Editing a minibinder against a streptococcal phosphate transporter

The target is a sodium-dependent phosphate transporter from Streptococcus, possibly just one domain of it.

Target sequence: MLTNILDSSRDLERIGDHTEALLNLTDYLQRKNVEFSDAALKELEEVYRQTSDFIKDALDSVENNDIEKARSLVERHEAINKIERVLRKTHIKRLNKGECSTQVGVNFIDIISHYTRVSDHAMNLAEKVFAEQI

Starting binder: NNDDDGNEGARRTMALLLVMLGDLLGTFVDAVAKYADEAARILARRARDGDDDVDGNDDLARRAVGLLETADRLTRFYNRLVARAQ

Structure prediction before any mutation:
């Protein structure tokens, strides 16, 4: 627990930075009255659900010092990053076909990127639970 | 009712983003508070036990302050988020 506290302050600060970026993007999208398509909203909802569950499980592994749970999160983290890569590619294709505006597509990609970067820092917190052996 | 509320898709977009951010902020405010509380408990125990590692205690105190500042930052973000949802 102590080592995790001392080493975790940087990751928590970075989460704050990404959260601020997400708030600024959300404020911008509200002012511009931006609408994501039904397909994009479904994609975003799935990323949200998987990433939210992952983050909560990562924090639970830290709180309970659950080495096996923390280790099991590595594959789930990679799955989240793969989803982000797929969605980025999908949205670039939509942009190229004129199926969404540049503003909508770029902002969607930025939201997904910042949100999944939060999961990187949550994974860093969980890694401290099982990385002690090195 | 107002059929040309052309903001339906925008309202759905904003509702999802606000749910995502609220969940994120609530989760990490709780976590940071727990980390800060644990750091404070460790410092109090070291003081009672006469542990004279001044540099280690100063470092832990600085990190505890940083954690409290982060918790305050995230709480302010959450409050701004709630105000915009109205």
């Amino acid at each position: 627990m102590l080592t995790n506290i001392l080493d975790s302050s940087r990751d928590l600060e970075r989460i704050g930075d990404h959260t601020e970026a997400l708030l600024n993007l959300t404020d911008y999208l509200q002012r511009k009255n931006v609408e994501f398509s039904d397909a994009a909203l479904k994609e975003l909802e799935e990323v949200y659900r998987q990433t939210s569950d992952f983050i909560k499980d990562a924090l639970d592994s830290v709180e309970n010092n659950d080495i096996e749970k923390a280790r099991s999160l590595v594959e789930r983290h990679e799955a989240i990053n793969k989803i982000e890569r797929v969605l980025r590619k999908t949205h670039i294709k939509r942009l190229n076909k004129g199926e969404c505006s540049t503003q909508v597509g770029v902002n969607f990609i930025d939201i997904i990127s910042h949100y999944t970067r939060v999961s990187d820092h949550a994974m860093n917190l969980a890694e401290k639970v099982f990385a002690e052996q090195i | 009712n107002n059929d040309d509320d052309g903001n339906e898709g925008a309202r759905r977009t904003m509702a999802l983003l606000l749910v995502m951010l609220g969940d994120l902020l609530g989760t990490f405010v709780d976590a940071v508070a727990k980390y800060a509380d644990e750091a404070a408990r460790i410092l109090a125990r070291r003081a009672r036990d006469g542990d004279d590692d001044v540099d280690g205690n100063d470092d832990l105190a600085r990190r505890a302050v940083g954690l409290l500042e982060t918790a305050d930052r995230l709480t302010r973000f959450y409050n701004r988020l709630v105000a915009r949802a109205q």

All the structures and binding effects that follow come from computation, and none has been measured.

We begin with D23T/L81I. The binder's Asp23 lies against the target's Tyr48, hydrogen bonds to it and to Ser52, and forms a salt bridge with Lys56. On the binder's second helix, Leu81 touches the target's Leu23. Predicted affinity hardly moves, so the starting design remains the parent, the best design so far and the base for the next edits. Thr23 keeps only the Tyr48 interactions, while Ile81 still meets Leu23. New hydrogen bonds from the binder's backbone to the target's Tyr115 may offset the losses.

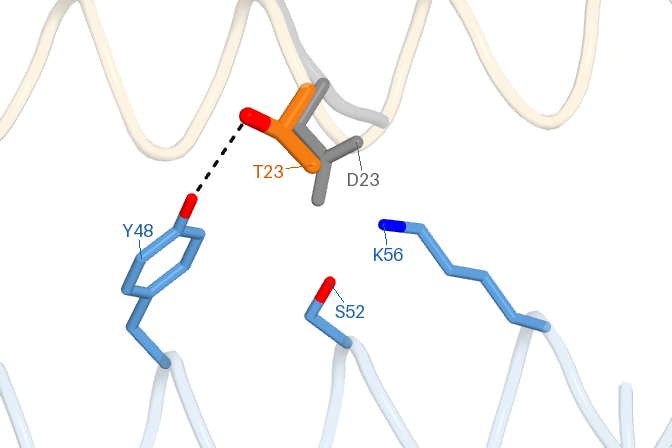
D23T beside the target's Tyr48, Ser52 and Lys56, with the old side chain in gray, the new one in orange and target residues in blue. Here and below, any dashes link polar atoms that lie close in one sampled model; a bond that most other predictions lack is treated as absent in the text.

Next comes M14I/Y78F. Met14, on the binder's first helix, rests against the target's Thr26, Leu29 and Gln30, whereas the binder's Tyr78 has no steady partner. The pair is expected neither to help nor to hurt, and we keep the parent. The shorter Ile14 gives up Thr26 but holds the other contacts, and Phe78 makes no lasting contact either.

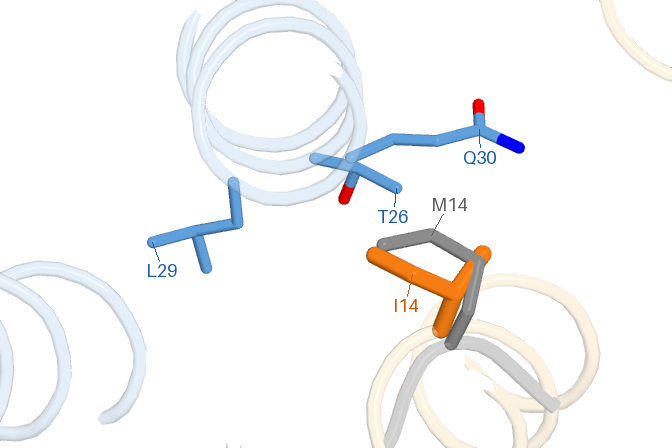
M14I with the target's Thr26, Leu29 and Gln30.

Now take M14I alone, replacing the same methionine beside the target's Thr26, Leu29 and Gln30. Predicted affinity stays level, and the edit is set aside. Isoleucine again misses Thr26, so that contact seems dispensable, and the Y78F edit was probably not masking anything.

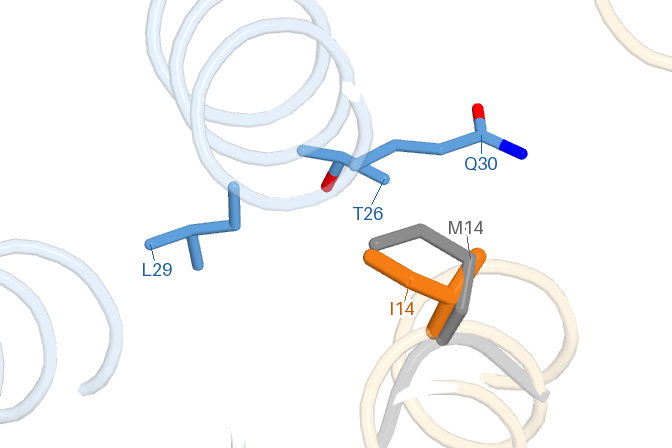
M14I as a single edit, near the target's Thr26, Leu29 and Gln30.

In T27L, we replace a binder threonine that only grazes the target's Ile55, Lys56 and Leu59. There is no real change in predicted affinity, and the parent stays. Leucine does settle against these residues, but the binder's Asp23 loses its links to the target's Ser52 and Lys56. Better packing may be paid for with polar contacts one turn away.

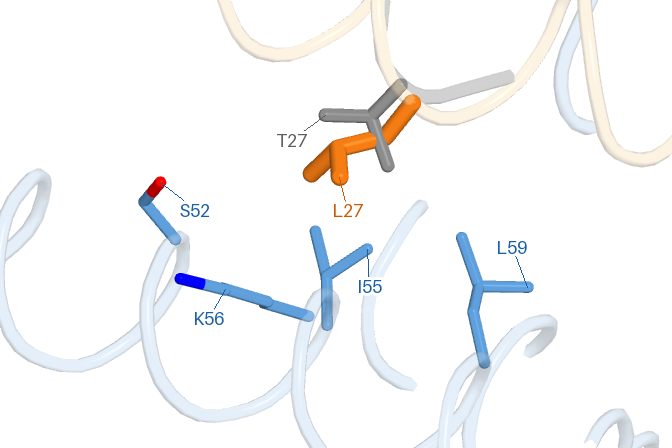
T27L among the target's Ser52, Ile55, Lys56 and Leu59.

Consider L24D/R73Y. The binder's Leu24 nestles against the target's Thr19, Tyr115 and Val118. Arg73, on the second helix, lies over the target's Gly16 and forms salt bridges with Asp17 and Glu20. Predicted affinity decreases, and the variant is dropped. Asp24 hydrogen bonds to the target's Ser52 and Tyr115, but it brings a charge into largely nonpolar surroundings, where shedding water is costly. Tyr73 hydrogen bonds to the target's Asp17 but cannot form salt bridges. Either edit could be responsible, or both.

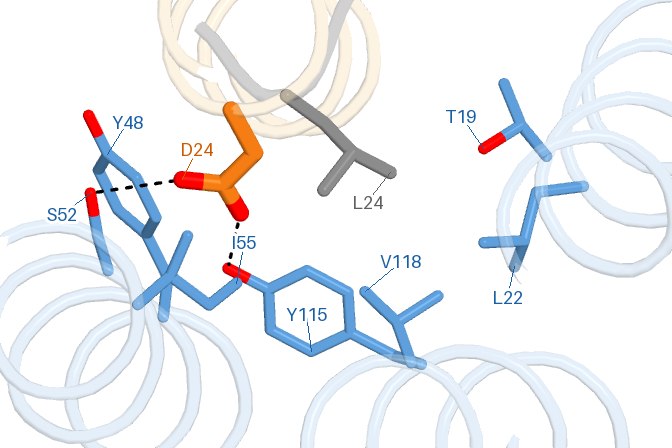
L24D with the target's Thr19, Leu22, Tyr48, Ser52, Ile55, Tyr115 and Val118.

The next variant is L25I/D59E. The binder's Leu25 touches the target's Thr19, and Asp59, on the second helix, has no steady contact. Here predicted affinity increases, and this variant becomes the parent. Ile25 still meets Thr19, while the longer Glu59 reaches the target's Leu6. The added reach might matter, or the branched isoleucine might fit better, but we cannot divide the credit between them.

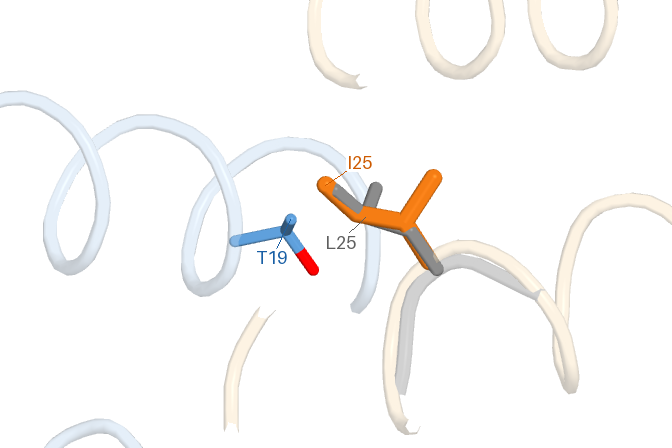
L25I next to the target's Thr19.

On that new parent we try L17F/E59I. The binder's Leu17 sits against the target's Thr26 and Ile111, and Glu59 against the target's Leu6. This combination is expected to hurt binding, so neither edit is kept. Phe17 retains the old contacts and adds the target's Leu29, and Ile59 still touches Leu6. The contacts do not explain the decrease. A rigid ring may be awkward in a space that suits leucine, although that edit is not tested alone.

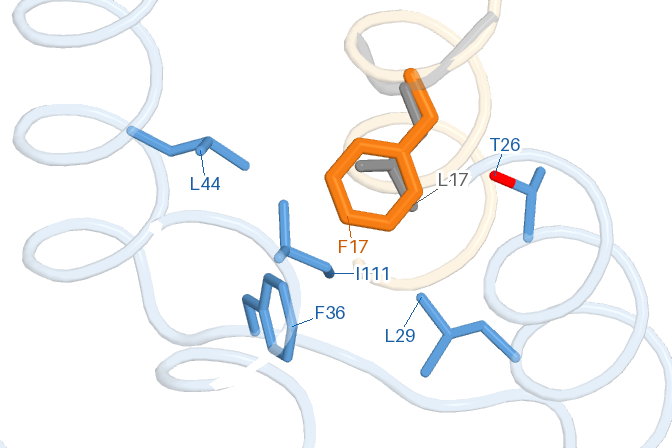
L17F among the target's Thr26, Leu29, Phe36, Leu44 and Ile111.

R46H changes an arginine late in the binder's first helix that has no stable contact with the target. Predicted affinity is essentially unchanged, and we stay with the parent. Histidine finds no steady partner either, so there is probably little here to gain or lose.

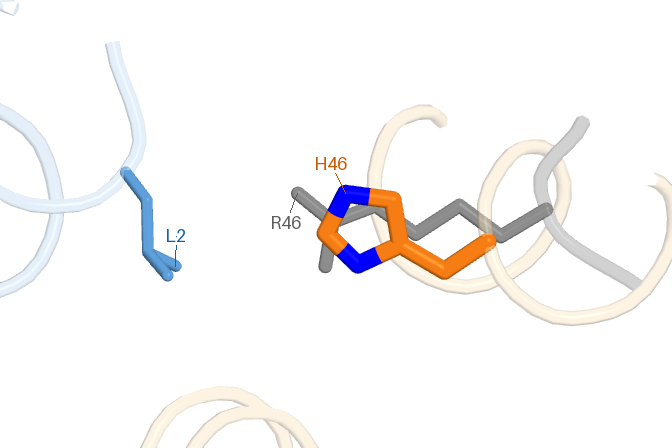
R46H and the target's Leu2.

A10V/R46K revisits that arginine and also changes the binder's Ala10, which touches Asn33 in a target loop. The expected effect on binding is neutral, and the variant is left behind. Val10 still touches Asn33, and Lys46 stays unengaged. The binder's Asn7 loses its hydrogen bond to Asn33, while its Leu67 gains the target's Leu12, so small shifts may be cancelling out.

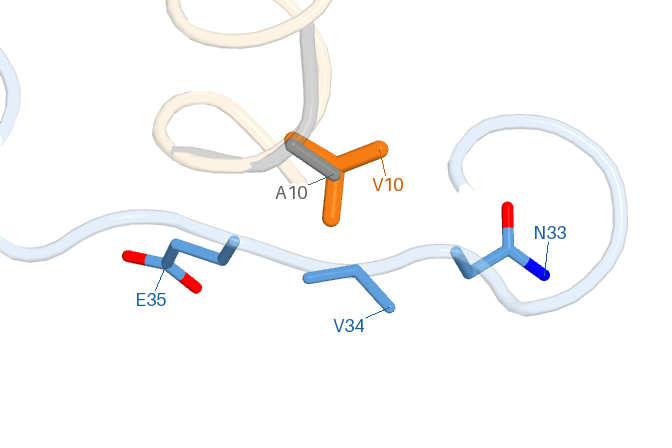
A10V beside the target's Asn33, Val34 and Glu35.

Now to E59M/R84Y, at opposite ends of the binder's second helix. Glu59 touches the target's Leu6, while Arg84 forms a salt bridge with the target's Asp27 and a hydrogen bond with Gln30. Predicted affinity holds steady, as does our choice of parent. Met59 keeps Leu6, and Tyr84 lies against Asp27 and Gln30 without the polar bonds. Perhaps the ring's packing compensates, or an edge salt bridge is worth little when water competes for the charges.

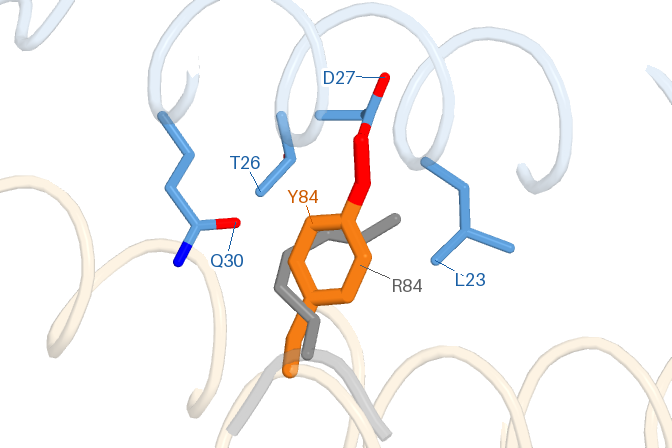
R84Y with the target's Leu23, Thr26, Asp27 and Gln30.

E59K reverses the charge of the binder's glutamate beside the target's Leu6. This is expected to make little difference to binding, and Glu59 stays. Lysine only brushes Leu6, while the binder's Leu81 picks up the target's Leu23. So neither a negative charge at 59 nor its firm contact with Leu6 seems essential. That hints that Ile25 contributed to the earlier gain, without proving it.

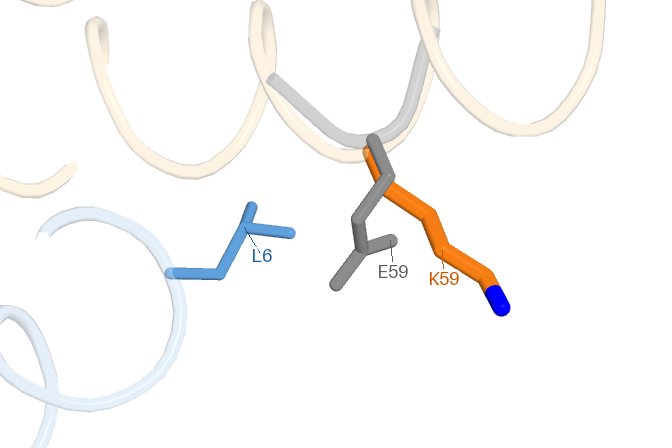
E59K next to the target's Leu6.

E38R is another charge reversal, this time on the binder's first helix, where Glu38 touches the target's Ile5. The edit is expected to help binding, and it joins L25I/D59E in the parent. Arg38 touches the same isoleucine and forms no salt bridge, but contacts shift elsewhere. The binder's Thr13 gains the target's Leu41, and its Met14 regains Leu29. The binder's Phe28 leaves the target's Leu12, Ile55 and Leu59 and meets Gly16. The helix may be seated differently, or positive charge may suit this acidic target overall, but the local contact does not explain the gain.

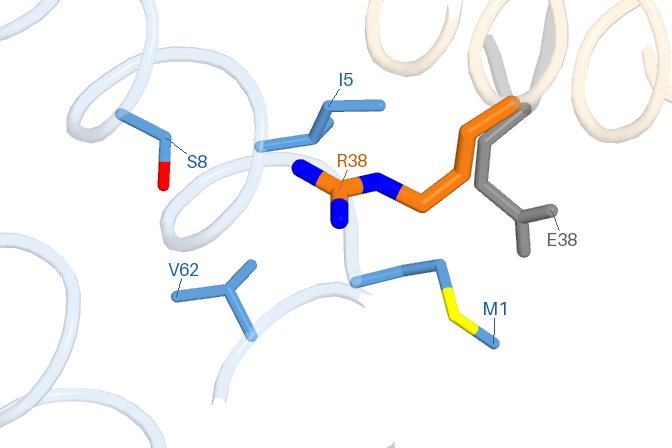
E38R with the target's Met1, Ile5, Ser8 and Val62.

From there we try E59T/A85K. The binder's Glu59 still touches the target's Leu6, and Ala85, near the binder's end, just skims the target's Gln30. Predicted affinity is much the same, so the parent stands. Thr59 keeps Leu6, and Lys85 gets no better hold on Gln30. The binder's Arg63 loses a salt bridge to the target's Glu13, apparently at little cost. Position 59 again looks tolerant.

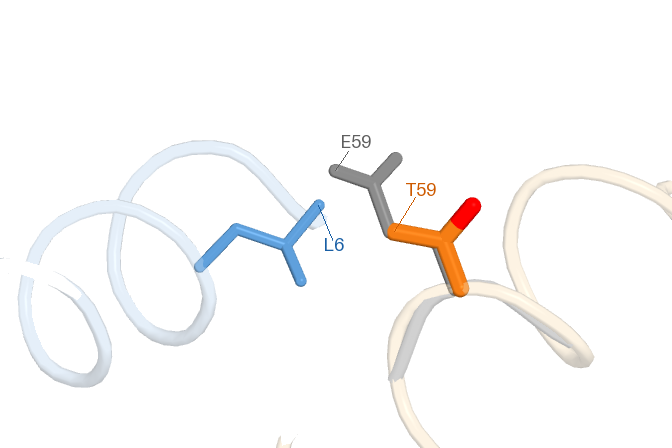
E59T beside the target's Leu6.

L16I/M20F changes neighbours on one face of the first helix. The binder's Leu16 contacts the target's Leu41, Leu44 and Glu45, and its Met20 contacts the target's Leu44, Tyr48 and Tyr115. We see no clear shift in predicted affinity, and neither edit goes forward. Ile16 retains only Leu41, while Phe20 covers Leu44, Glu45 and Tyr48 but loses Tyr115. The larger ring plausibly takes over surface that isoleucine vacates.

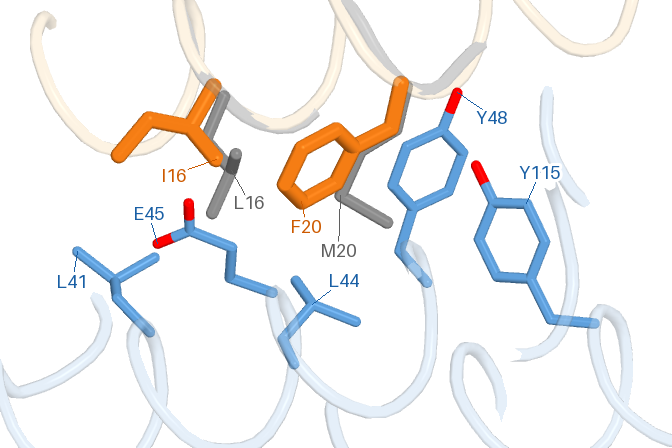
L16I/M20F against the target's Leu41, Leu44, Glu45, Tyr48 and Tyr115.

A39S adds a hydroxyl to a binder alanine in only glancing contact with the target's Ile5. Predicted affinity neither increases nor decreases appreciably, so alanine stays. Serine is just as marginal a contact, which probably explains the tolerance. Farther away, the binder's Asp23 loses its hydrogen bond to the target's Tyr48 without an evident penalty.

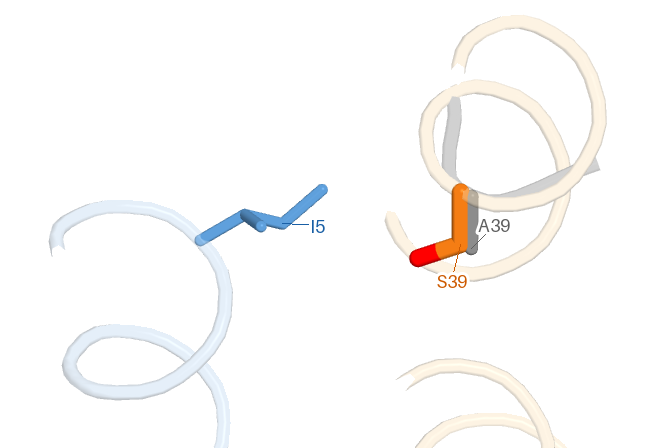
A39S near the target's Ile5.

Y35L removes an aromatic ring from the first helix. The binder's Tyr35 lies along the target's Ile5, Ser9 and Leu12, and hydrogen bonds to the backbone of Ile5. Binding is expected to be about as strong as before, and the parent keeps tyrosine. Leu35 loses the hydrogen bond but preserves the packing and adds the target's Ser8. Covering this patch with a nonpolar side chain may matter more than the hydroxyl.

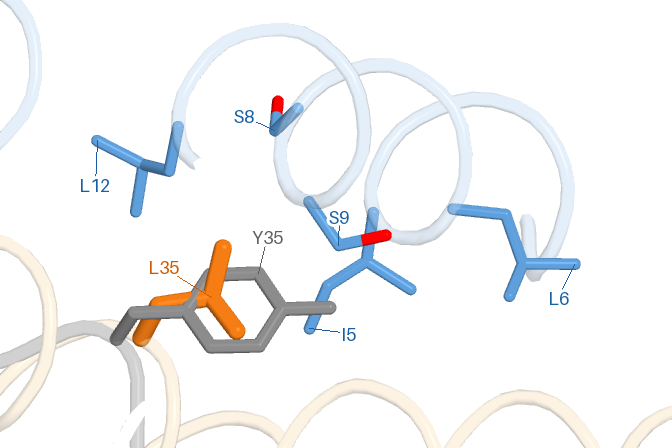
Y35L along the target's Ile5, Leu6, Ser8, Ser9 and Leu12.

With L74M we return to the second helix, where the binder's Leu74 spans the target's Gly16, Thr19, Glu20 and Leu23. Predicted affinity is comparable to the parent's, and the edit is not adopted. Methionine touches the same residues, as we might expect from a flexible, nonpolar side chain of similar size.

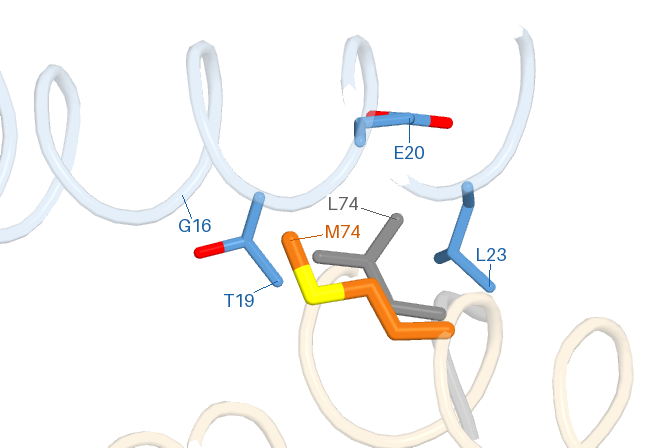
L74M over the target's Gly16, Thr19, Glu20 and Leu23.

The best design overall therefore carries L25I/E38R/D59E. Its predicted affinity increases greatly over the start, and its interface is modelled with confidence.

Final binder: NNDDDGNEGARRTMALLLVMLGDLIGTFVDAVAKYADRAARILARRARDGDDDVDGNDELARRAVGLLETADRLTRFYNRLVARAQ

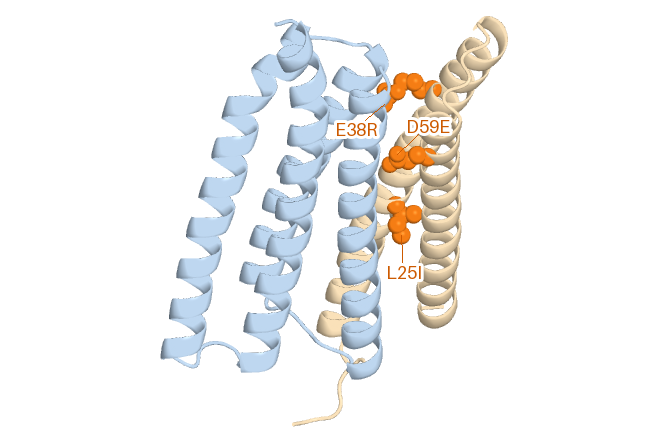
The whole final complex, with the target in pale blue, the binder in pale orange and the side chains that differ from the start as orange spheres.

So what does this target want? The predictions favor a long nonpolar stripe on the binder's first helix. Met14, Leu16, Leu17 and Met20 cover the target's Thr26, Leu29, Leu41, Leu44, Tyr48 and Ile111. The binder's Leu21, Leu24, Ile25 and Phe28 continue across the target's Ile15, Thr19, Leu22, Leu23 and Tyr115. A sizeable hydrophobic residue at binder position 35 covers the target's Ile5 and Leu12, and leucine or methionine at 74 lies over the target's Thr19 and Leu23.

Around that stripe, the predictions favor arginine over glutamate at binder position 38, the only gain traced to a single edit, and Ile25 together with Glu59, although 59 accepts varied side chains. The binder's Arg12, Arg63, Arg73 and Arg84 pair with the target's Asp38, Glu13, Glu20 and Asp27, but some of these salt bridges can be lost without a predicted penalty.

The predictions argue against a charge at binder position 24 combined with loss of Arg73, and against phenylalanine at 17 combined with isoleucine at 59. They also suggest that we should not chase extra contacts for their own sake, since a side chain can touch more of this target and still bring no predicted gain.